Side-chain changes in a minibinder directed at KhpA

KhpA is a bacterial RNA-binding protein. The site studied here was a largely helical surface, where small and aliphatic side chains formed a hydrophobic patch bordered by arginines. All structures and effects on binding described below were predicted by computer, and none was measured at the bench.

Target sequence, possibly one domain of the protein: MNVKDAVEMVVKALASDPEAVKVQASERDRAVTIEVQVAAQDLGRIIGRQGRTAQALRTVLQAAGEKHKRRYVLQIAG

Starting binder of 85 residues: MSVYERLKELIREAAEERGLQNPEPFYELFEEAENAGNEELLNLLLELFEDRFFDEEEEEEEEEEYSDEEFLRFLREIVRAFLNA

A model of the two together, with the target as the first chain:
Amino acid sequence: MNVKDAVEMVVKALASDPEAVKVQASERDRAVTIEVQVAAQDLGRIIGRQGRTAQALRTVLQAAGEKHKRRYVLQIAG
Amino acid sequence: MSVYERLKELIREAAEERGLQNPEPFYELFEEAENAGNEELLNLLLELFEDRFFDEEEEEEEEEEYSDEEFLRFLREIVRAFLNA
């Protein structure tokens, strides 16, 4: 499974409105930006208290980046 | 004690003391992570589980934002992403 799909599946697991979840990947140079859009009411759930849920996603992306030799950048918008 | 043994201890304590009604899927998931042999994944799971069930300040303030079933689904997807992406 690719990184975009992996992020989408994780975010949908937490979202109260999973159908509003949109995940796009765009590549520039050697960095891949993973943009996550969620319903406004889900933004807090995806960030988590103290940002811990978003950090878990960033940890997953860091592990994938080491494996794929790419830099993944997570951006979350509601 | 290993991270995996610590995780199992925390599941038992959450079931006994913190209202976790159905601990078995968590045991199964953490065993899957242990069998994959990935210490970084196990440490991530430990952080997330402790935060969800044993962070008293956050529990008091933002109590149970997620159901146990939603949290389990989230952890399952984290494990899949970590191992397969």
């Amino acid at each position: 499974m690719n990184v975009k799909d992996a992020v989408e599946m994780v975010v949908k697991a937490l979202a109260s409105d999973p159908e509003a979840v949109k995940v796009q990947a765009s590549e520039r140079d050697r960095a891949v930006t993973i943009e996550v859009q969620v319903a406004a009411q889900d933004l807090g759930r995806i960030i988590g208290r103290q940002g811990r849920t978003a950090q878990a996603l960033r940890t997953v992306l860091q592990a994938a980046g080491e494996k794929h030799k790419r830099r993944y950048v997570l951006q979350i918008a509601g | 004690m290993s991270v995996y043994e610590r995780l199992k201890e925390l599941i038992r304590e959450a079931a006994e003391e913190r209202g976790l009604q159905n601990p078995e899927p968590f045991y199964e998931l953490f065993e899957e992570a242990e069998n994959a042999g990935n210490e970084e994944l196990l440490n991530l799971l430990l952080e997330l589980f402790e935060d969800r069930f044993f962070d008293e300040e956050e529990e008091e303030e933002e109590e149970e934002e997620y159901s146990d079933e939603e949290f389990l689904r989230f952890l399952r997807e984290i494990v899949r992403a970590f191992l397969n992406a």

In the starting model, the binder's third and fifth helices covered the patch, including target V10, L14, A56 and V60, while acidic side chains paired with target R45, R49 and R52. Each round applied changes to the best binder so far, called the reference. Residues belong to the binder unless identified as the target's.

(1) The first round combined D51S/A85L. D51, in the third helix, had formed a salt bridge with target R52, and the terminal A85 had made backbone hydrogen bonds to target K67 and H68. The variant was superior by the score and became the reference. S51 hydrogen-bonded to the same arginine, while L85 kept the backbone bonds and settled against target M1, N2, V3, A6 and A64. Filling this mostly nonpolar corner plausibly helped, although neither change was tested alone.

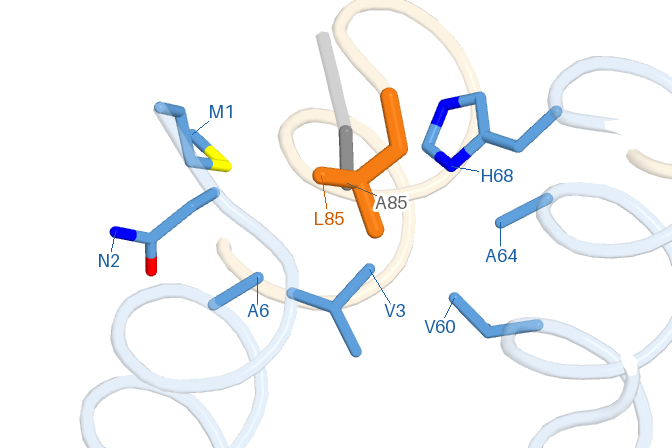
A85L beside target M1, V3, A6 and A64, with the old side chain in gray, the new in orange and target residues in blue. In every panel, a dashed line is a polar contact in that particular model; only those that persist from model to model count as bonds in the text.

(2) E62R/F74I altered a fourth-helix glutamate without lasting target contact in the reference, and a fifth-helix phenylalanine lying against target V10, L14 and T53. By the score the pair was inferior, and it was dropped. I74 only grazed target A13, and the binder moved, bringing E40 onto the patch while L44, L48 and S51 lost contacts. R62 sat near target R45, so charge repulsion may have compounded the loss of the ring.

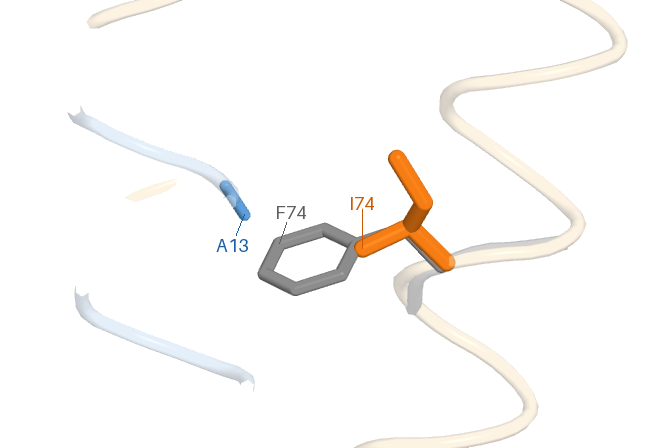
F74I near target A13, with the old binder overlaid on the new pose.

(3) In E40P/E65Q, the third-helix E40 had lightly touched target T59 and A63, and the fourth-helix E65 had made backbone hydrogen bonds with target R45. The result was far inferior, leaving the reference unchanged. In a displaced binder, P40 met target T59, V60 and A63, and Q65 lay against target S16. Losing the hold on the arginine may have mattered, as may proline's inability to donate a helical hydrogen bond.

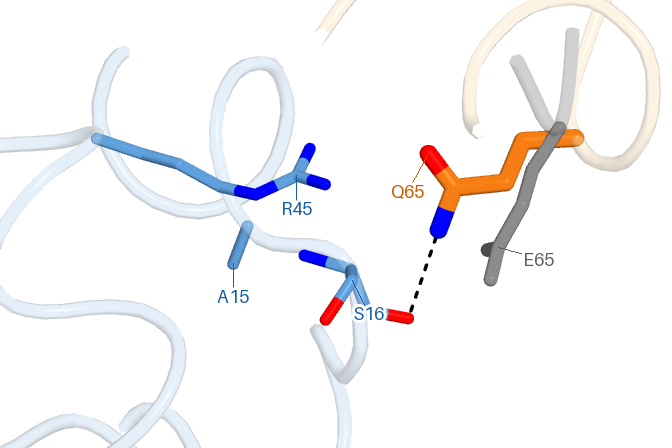
E65Q with target A15, S16 and R45, with the old binder overlaid on the new pose.

(4) E40P/L46I replaced the same peripheral glutamate and a third-helix leucine with no stable target contact. The score placed this variant far below the reference, which was retained. The binder adopted a different pose, with P40 against target T59 and V60 and I46 still uninvolved. Proline and the β-branched isoleucine both suit helices less well than the residues they replaced, which could have disturbed this one.

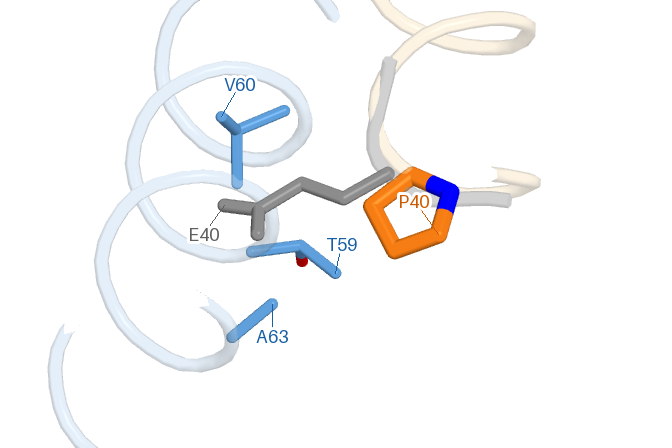
E40P beside target T59, V60 and A63, with the old binder overlaid on the new pose.

(5) F26I/F74I removed two aromatic rings: F26, in the second helix and outside the interface, and F74, which covered target V10, L14 and T53. This design proved far inferior by the score and was discarded. I74 rested on target A13 as the binder moved much as in round 2. I26 made no lasting target contact, so any cost of that change presumably arose within the binder's fold.

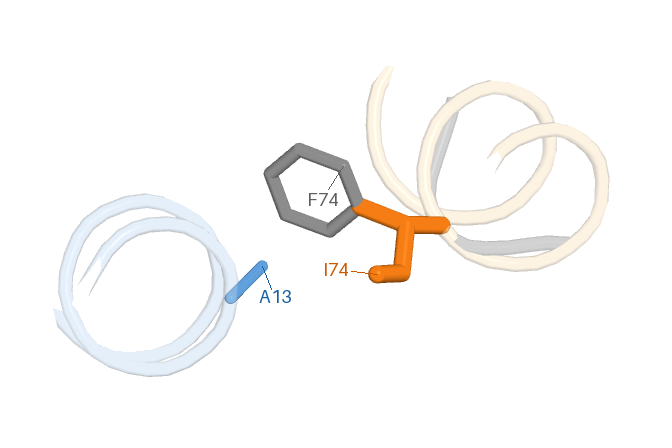
F74I next to target A13, with the old binder overlaid on the new pose.

(6) E70W/R73L changed two fifth-helix residues. E70 had formed a salt bridge with target R45, and R73 had hydrogen-bonded to the backbone of target A13. The reference stayed, since the variant was far inferior. W70 spread over target A13, L14 and R45, but L73 lost touch, and the backbone bond from E65 to target R45 disappeared. Added hydrophobic surface apparently could not replace the polar interactions at this edge.

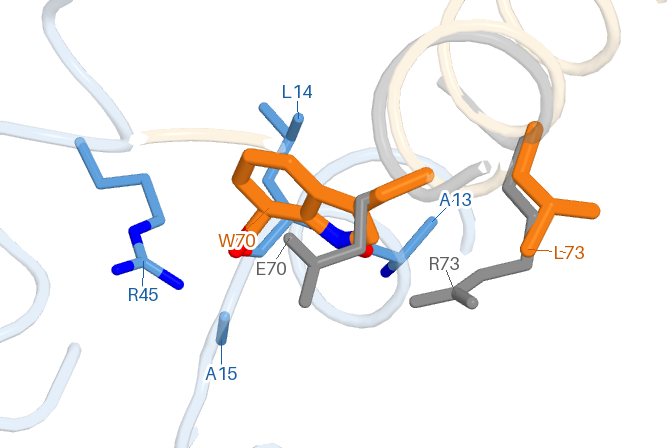
E70W and R73L near target A13, L14, A15 and R45.

(7) F74I/L85A shortened the side chain lying over target V10, L14 and T53, and restored alanine where leucine had filled the corner around target V3, A6 and A64. The outcome was far inferior by the score, and neither change was kept. The complex could not be modelled reliably, so no new contacts could be assigned. Trimming two hydrophobic anchors at once may have left too little to position the binder.

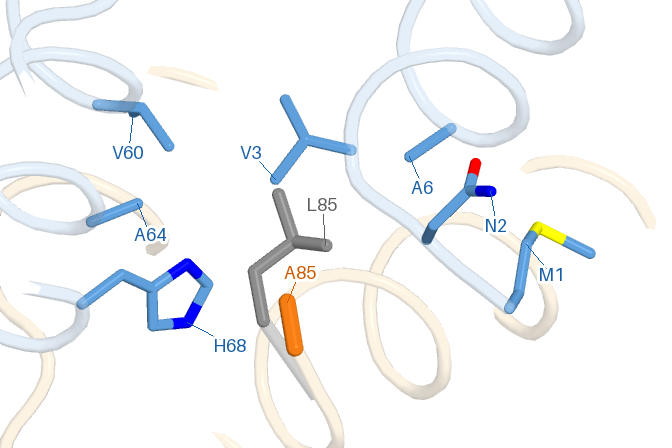
L85A shown with target M1, N2, V3, A6, V60, A64 and H68.

(8) E57W/E63H involved a loop glutamate hydrogen-bonded to target Q50 and a fourth-helix glutamate that brushed target R49. The variant was about level with the reference and did not replace it. W57 only skimmed those two residues, H63 made no lasting contact, and D55 gained a salt bridge to target R49. Both positions seemed peripheral, with the acidic loop able to supply another partner for the arginine.

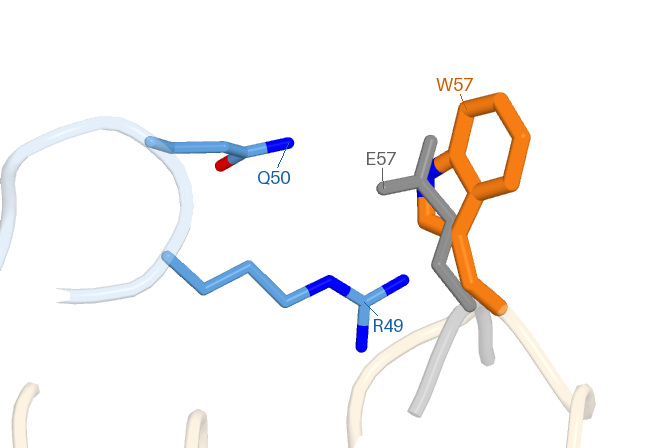
E57W beside target R49 and Q50.

(9) R73N/E77S shortened two fifth-helix side chains, the first bonded to the backbone of target A13 and the second resting on target M9 and V10. The score hardly moved, and the reference stood. N73 kept only a faint contact, S77 retained both neighbours, and Y66 gained a hydrogen bond to the backbone of target R45. The R73 bond thus looked dispensable, which pointed tentatively to E70W as the costlier change in round 6.

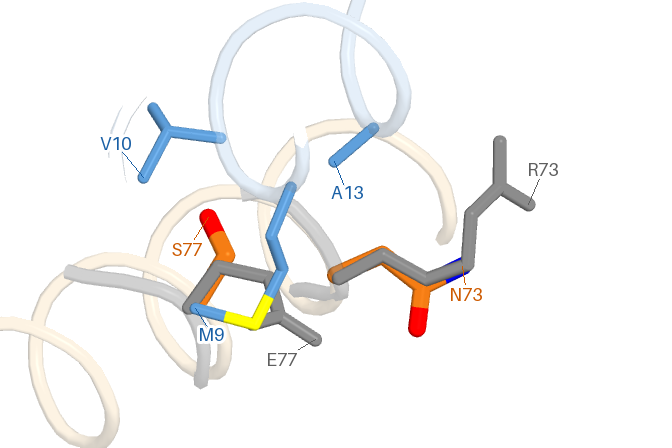
R73N and E77S alongside target M9, V10 and A13.

(10) In D55P/I78A, the loop residue D55 had lain at the fringe of target Q50 and R52, while the fifth-helix I78 had pressed against target V10 and V60. Far inferior by the score, the pair was rejected. A78 scarcely reached target V10, P55 just touched target R49, and the repositioned binder lost polar links from E58 and E65. Alanine probably left the middle of the patch underfilled, though the proline may have contributed.

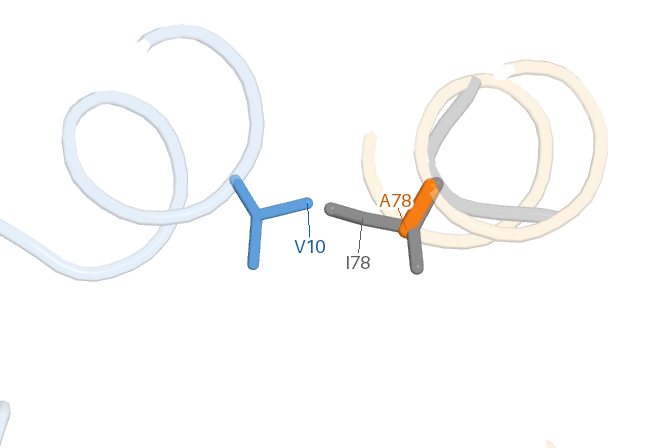
I78A near target V10, with the old binder overlaid on the new pose.

(11) E77Q/F82N introduced amides into the fifth helix, where E77 had touched target M9 and V10 and F82 had covered target V60 and A63. The variant was inferior and was set aside. Q77 preserved the glutamate's contacts, whereas N82 hardly reached target V60. The asparagine was the likelier cause, being a small polar group facing a surface with little to hydrogen-bond to.

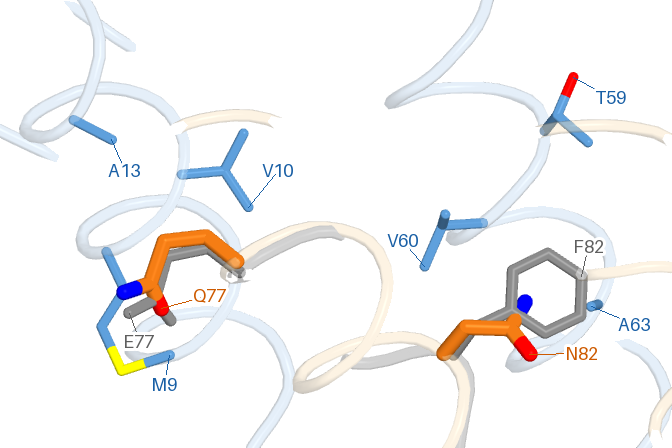
E77Q and F82N with target M9, V10, A13, T59, V60 and A63.

(12) Y66M/A81G replaced a loop tyrosine lying on target L14 and a fifth-helix alanine in slight contact with target M1, A6 and V60. By the score this was far inferior, so the reference continued. M66 found no stable partner, G81 only brushed target M1, and the binder moved, breaking contacts of L44, L48 and S51. Either the missing ring or glycine's tendency to loosen a helix could have been responsible.

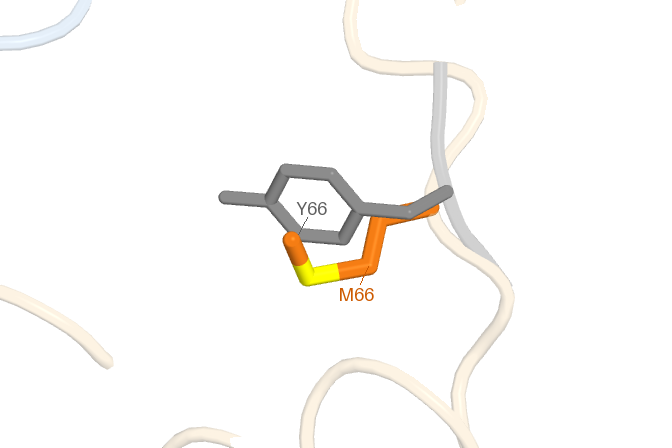
Y66M, with the old binder overlaid on the new pose and no target residue near enough to draw.

(13) E57P/E63R returned to the glutamates that had bonded to target Q50 and brushed target R49, respectively. No clear difference emerged, and the changes were not adopted. P57 grazed target R49 and R63 remained unengaged. E58 lost its salt bridge to that arginine, but S51 and E62 gained contacts with it, again suggesting an adaptable edge.

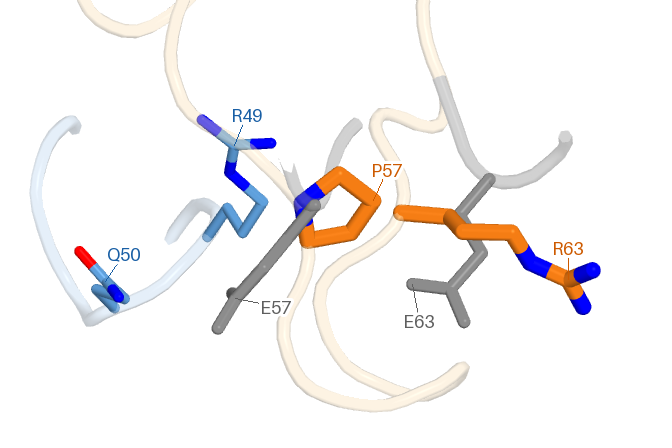
E57P and E63R near target R49 and Q50.

(14) Y66I/F82I substituted isoleucine for the rings resting on target L14 and on target V60 and A63, respectively. The design was far inferior by the score and went no further. I66 merely skimmed target A13, I82 held only target V60, and contacts from L48, S51 and E58 were lost. Both replacements of Y66 had now accompanied large losses, hinting at a role for the tyrosine without isolating it.

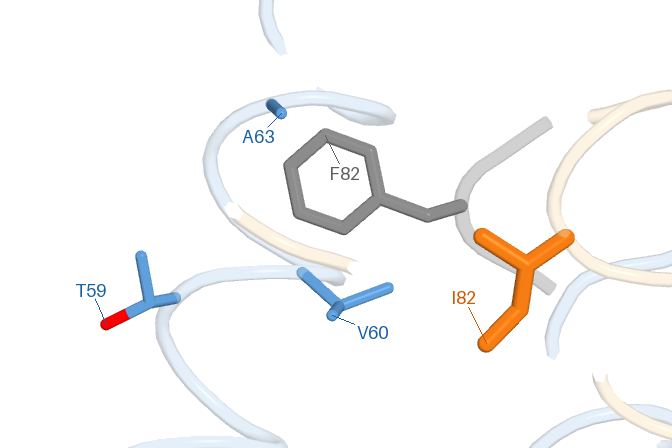
F82I beside target T59, V60 and A63.

(15) E57A/E61D removed the side chain bonded to target Q50 and shortened a fourth-helix glutamate with no persistent contact. The variant was comparable to the reference, which remained in place. A57 lightly touched target R49, D61 stayed uninvolved, and D55 took over the salt bridge from E58. The bond to target Q50 appeared to contribute little to predicted binding.

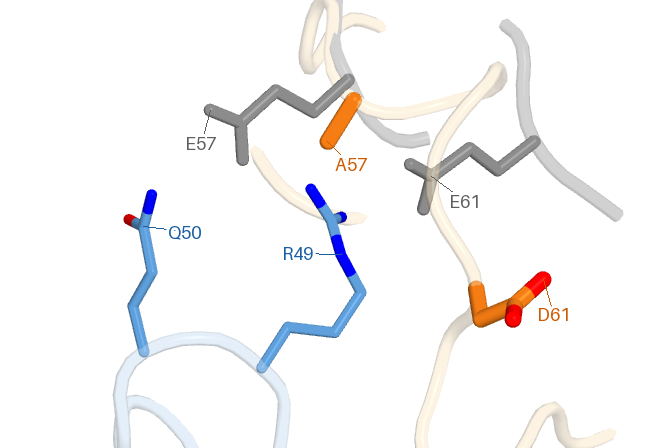
E57A and E61D near target R49 and Q50.

(16) E58K/F82W reversed the loop charge paired with target R49 and enlarged the ring over target V60 and A63. The score was essentially unchanged, and so the reference was kept. K58 still lay against the arginine, whose salt bridge passed to D55, and W82 extended to target T59. Position 82 seemed to have room for a larger hydrophobe, although opposing effects could have cancelled.

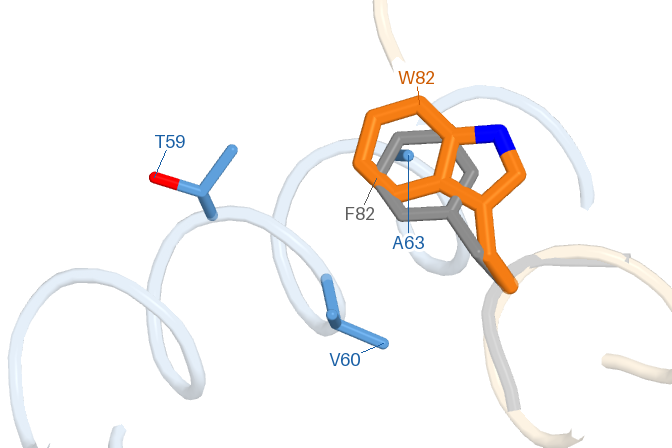
F82W beside target T59, V60 and A63.

(17) E58D/A81Y shortened the acid paired with target R49 and enlarged the alanine close to target M1, A6 and V60. This combination was far inferior and was abandoned. D58 lost its contact. Y81 reached target A6, V60 and A64, but R80 and L85 both parted from target M1. Since even lysine had been tolerated at position 58, crowding of the terminal corner by tyrosine was the more plausible explanation.

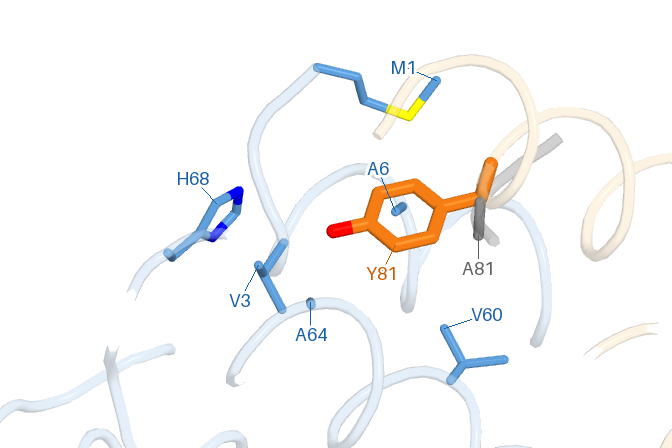
A81Y among target M1, V3, A6, V60, A64 and H68.

(18) F74I/F82L replaced both fifth-helix phenylalanines, which had covered target V10, L14 and T53 and target V60 and A63, respectively. The variant was superior by the score and became the new reference. I74 rested on target A13, and L82 bridged target V10 and V60. The binder moved as in rounds 2 and 5, placing E40 against target T59, V60 and A63 while L44, L48 and S51 lost contacts. As F74I had fared poorly with other partners, leucine may have fitted this altered arrangement particularly well, but F82L was never tested alone.

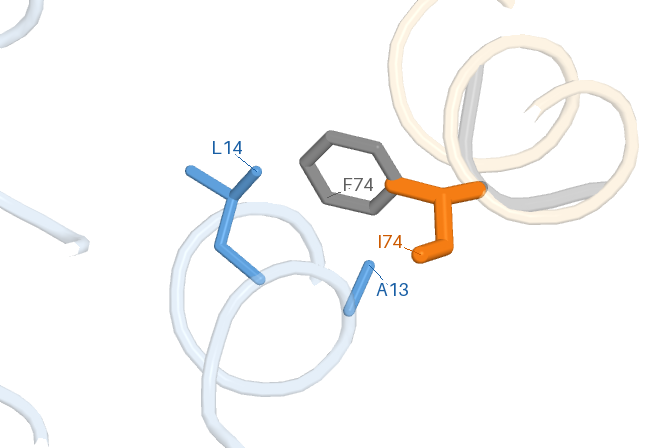
F74I near target A13 and L14, with the old binder overlaid on the new pose.

(19) E40P/D55P was applied to this reference, in which E40 lay on target T59, V60 and A63 and D55 formed a salt bridge with target R49. The two designs were about equal by the score, and the prolines were not retained. P40 kept target T59 and V60. P55 lost contact, but E56 and E59 paired with the arginine. Both prolines had earlier accompanied large losses, so their effect probably depended on the pose or the partner change.

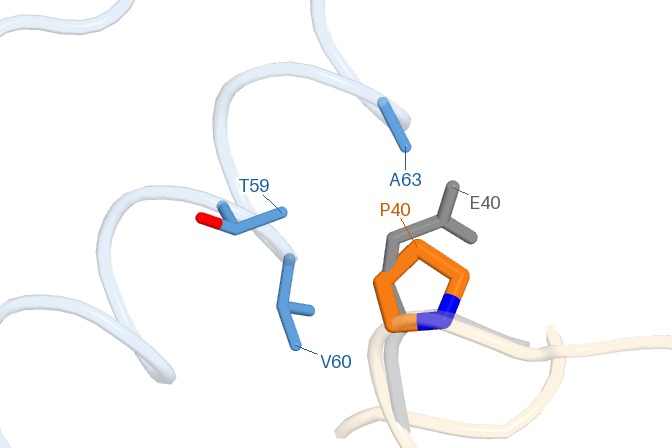
E40P beside target T59, V60 and A63.

The best design overall came from round 18 and carried D51S/F74I/F82L/A85L. It was far superior to the starting binder by the score, and its interface was predicted with confidence.

Final sequence: MSVYERLKELIREAAEERGLQNPEPFYELFEEAENAGNEELLNLLLELFESRFFDEEEEEEEEEEYSDEEFLRILREIVRALLNL

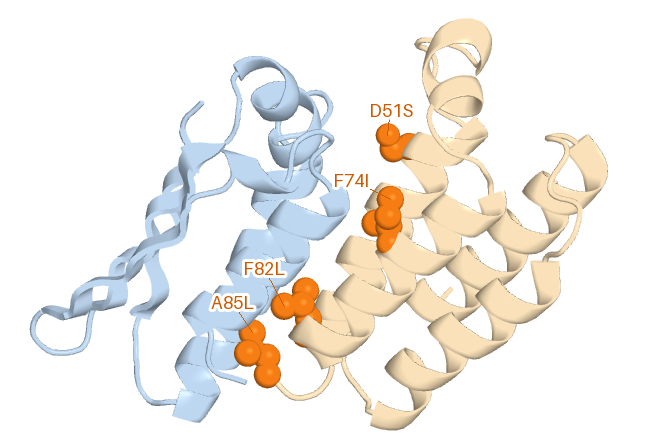
The whole final complex, with the target pale blue, the binder pale orange and side chains differing from the start as orange spheres.

The predictions favored a continuous hydrophobic face along the fifth helix and terminus. I74 met target A13, I78 covered target V10 and L14, L82 bridged target V10 and V60, and L85 filled the corner at target V3, A6 and A64 while its backbone bonded to target H68. Isoleucine at 74 was favored only together with leucine at 82, and alanine suited position 81, against target A6 and M9. From the third helix, E40 and L44 covered the adjoining surface around target A56, T59 and V60.

At the rim, the predictions favored acids near the target's arginines. E65 paired with target R45, supported by a hydrogen bond from Y66, whereas several loop acids could serve target R49. Within the limits of paired changes, the models argued against alanine at 78 or 85, glycine or a bulky ring at 81, a small polar residue at 82, replacement of Y66, and positive charge or loss of acidic partners near target R45.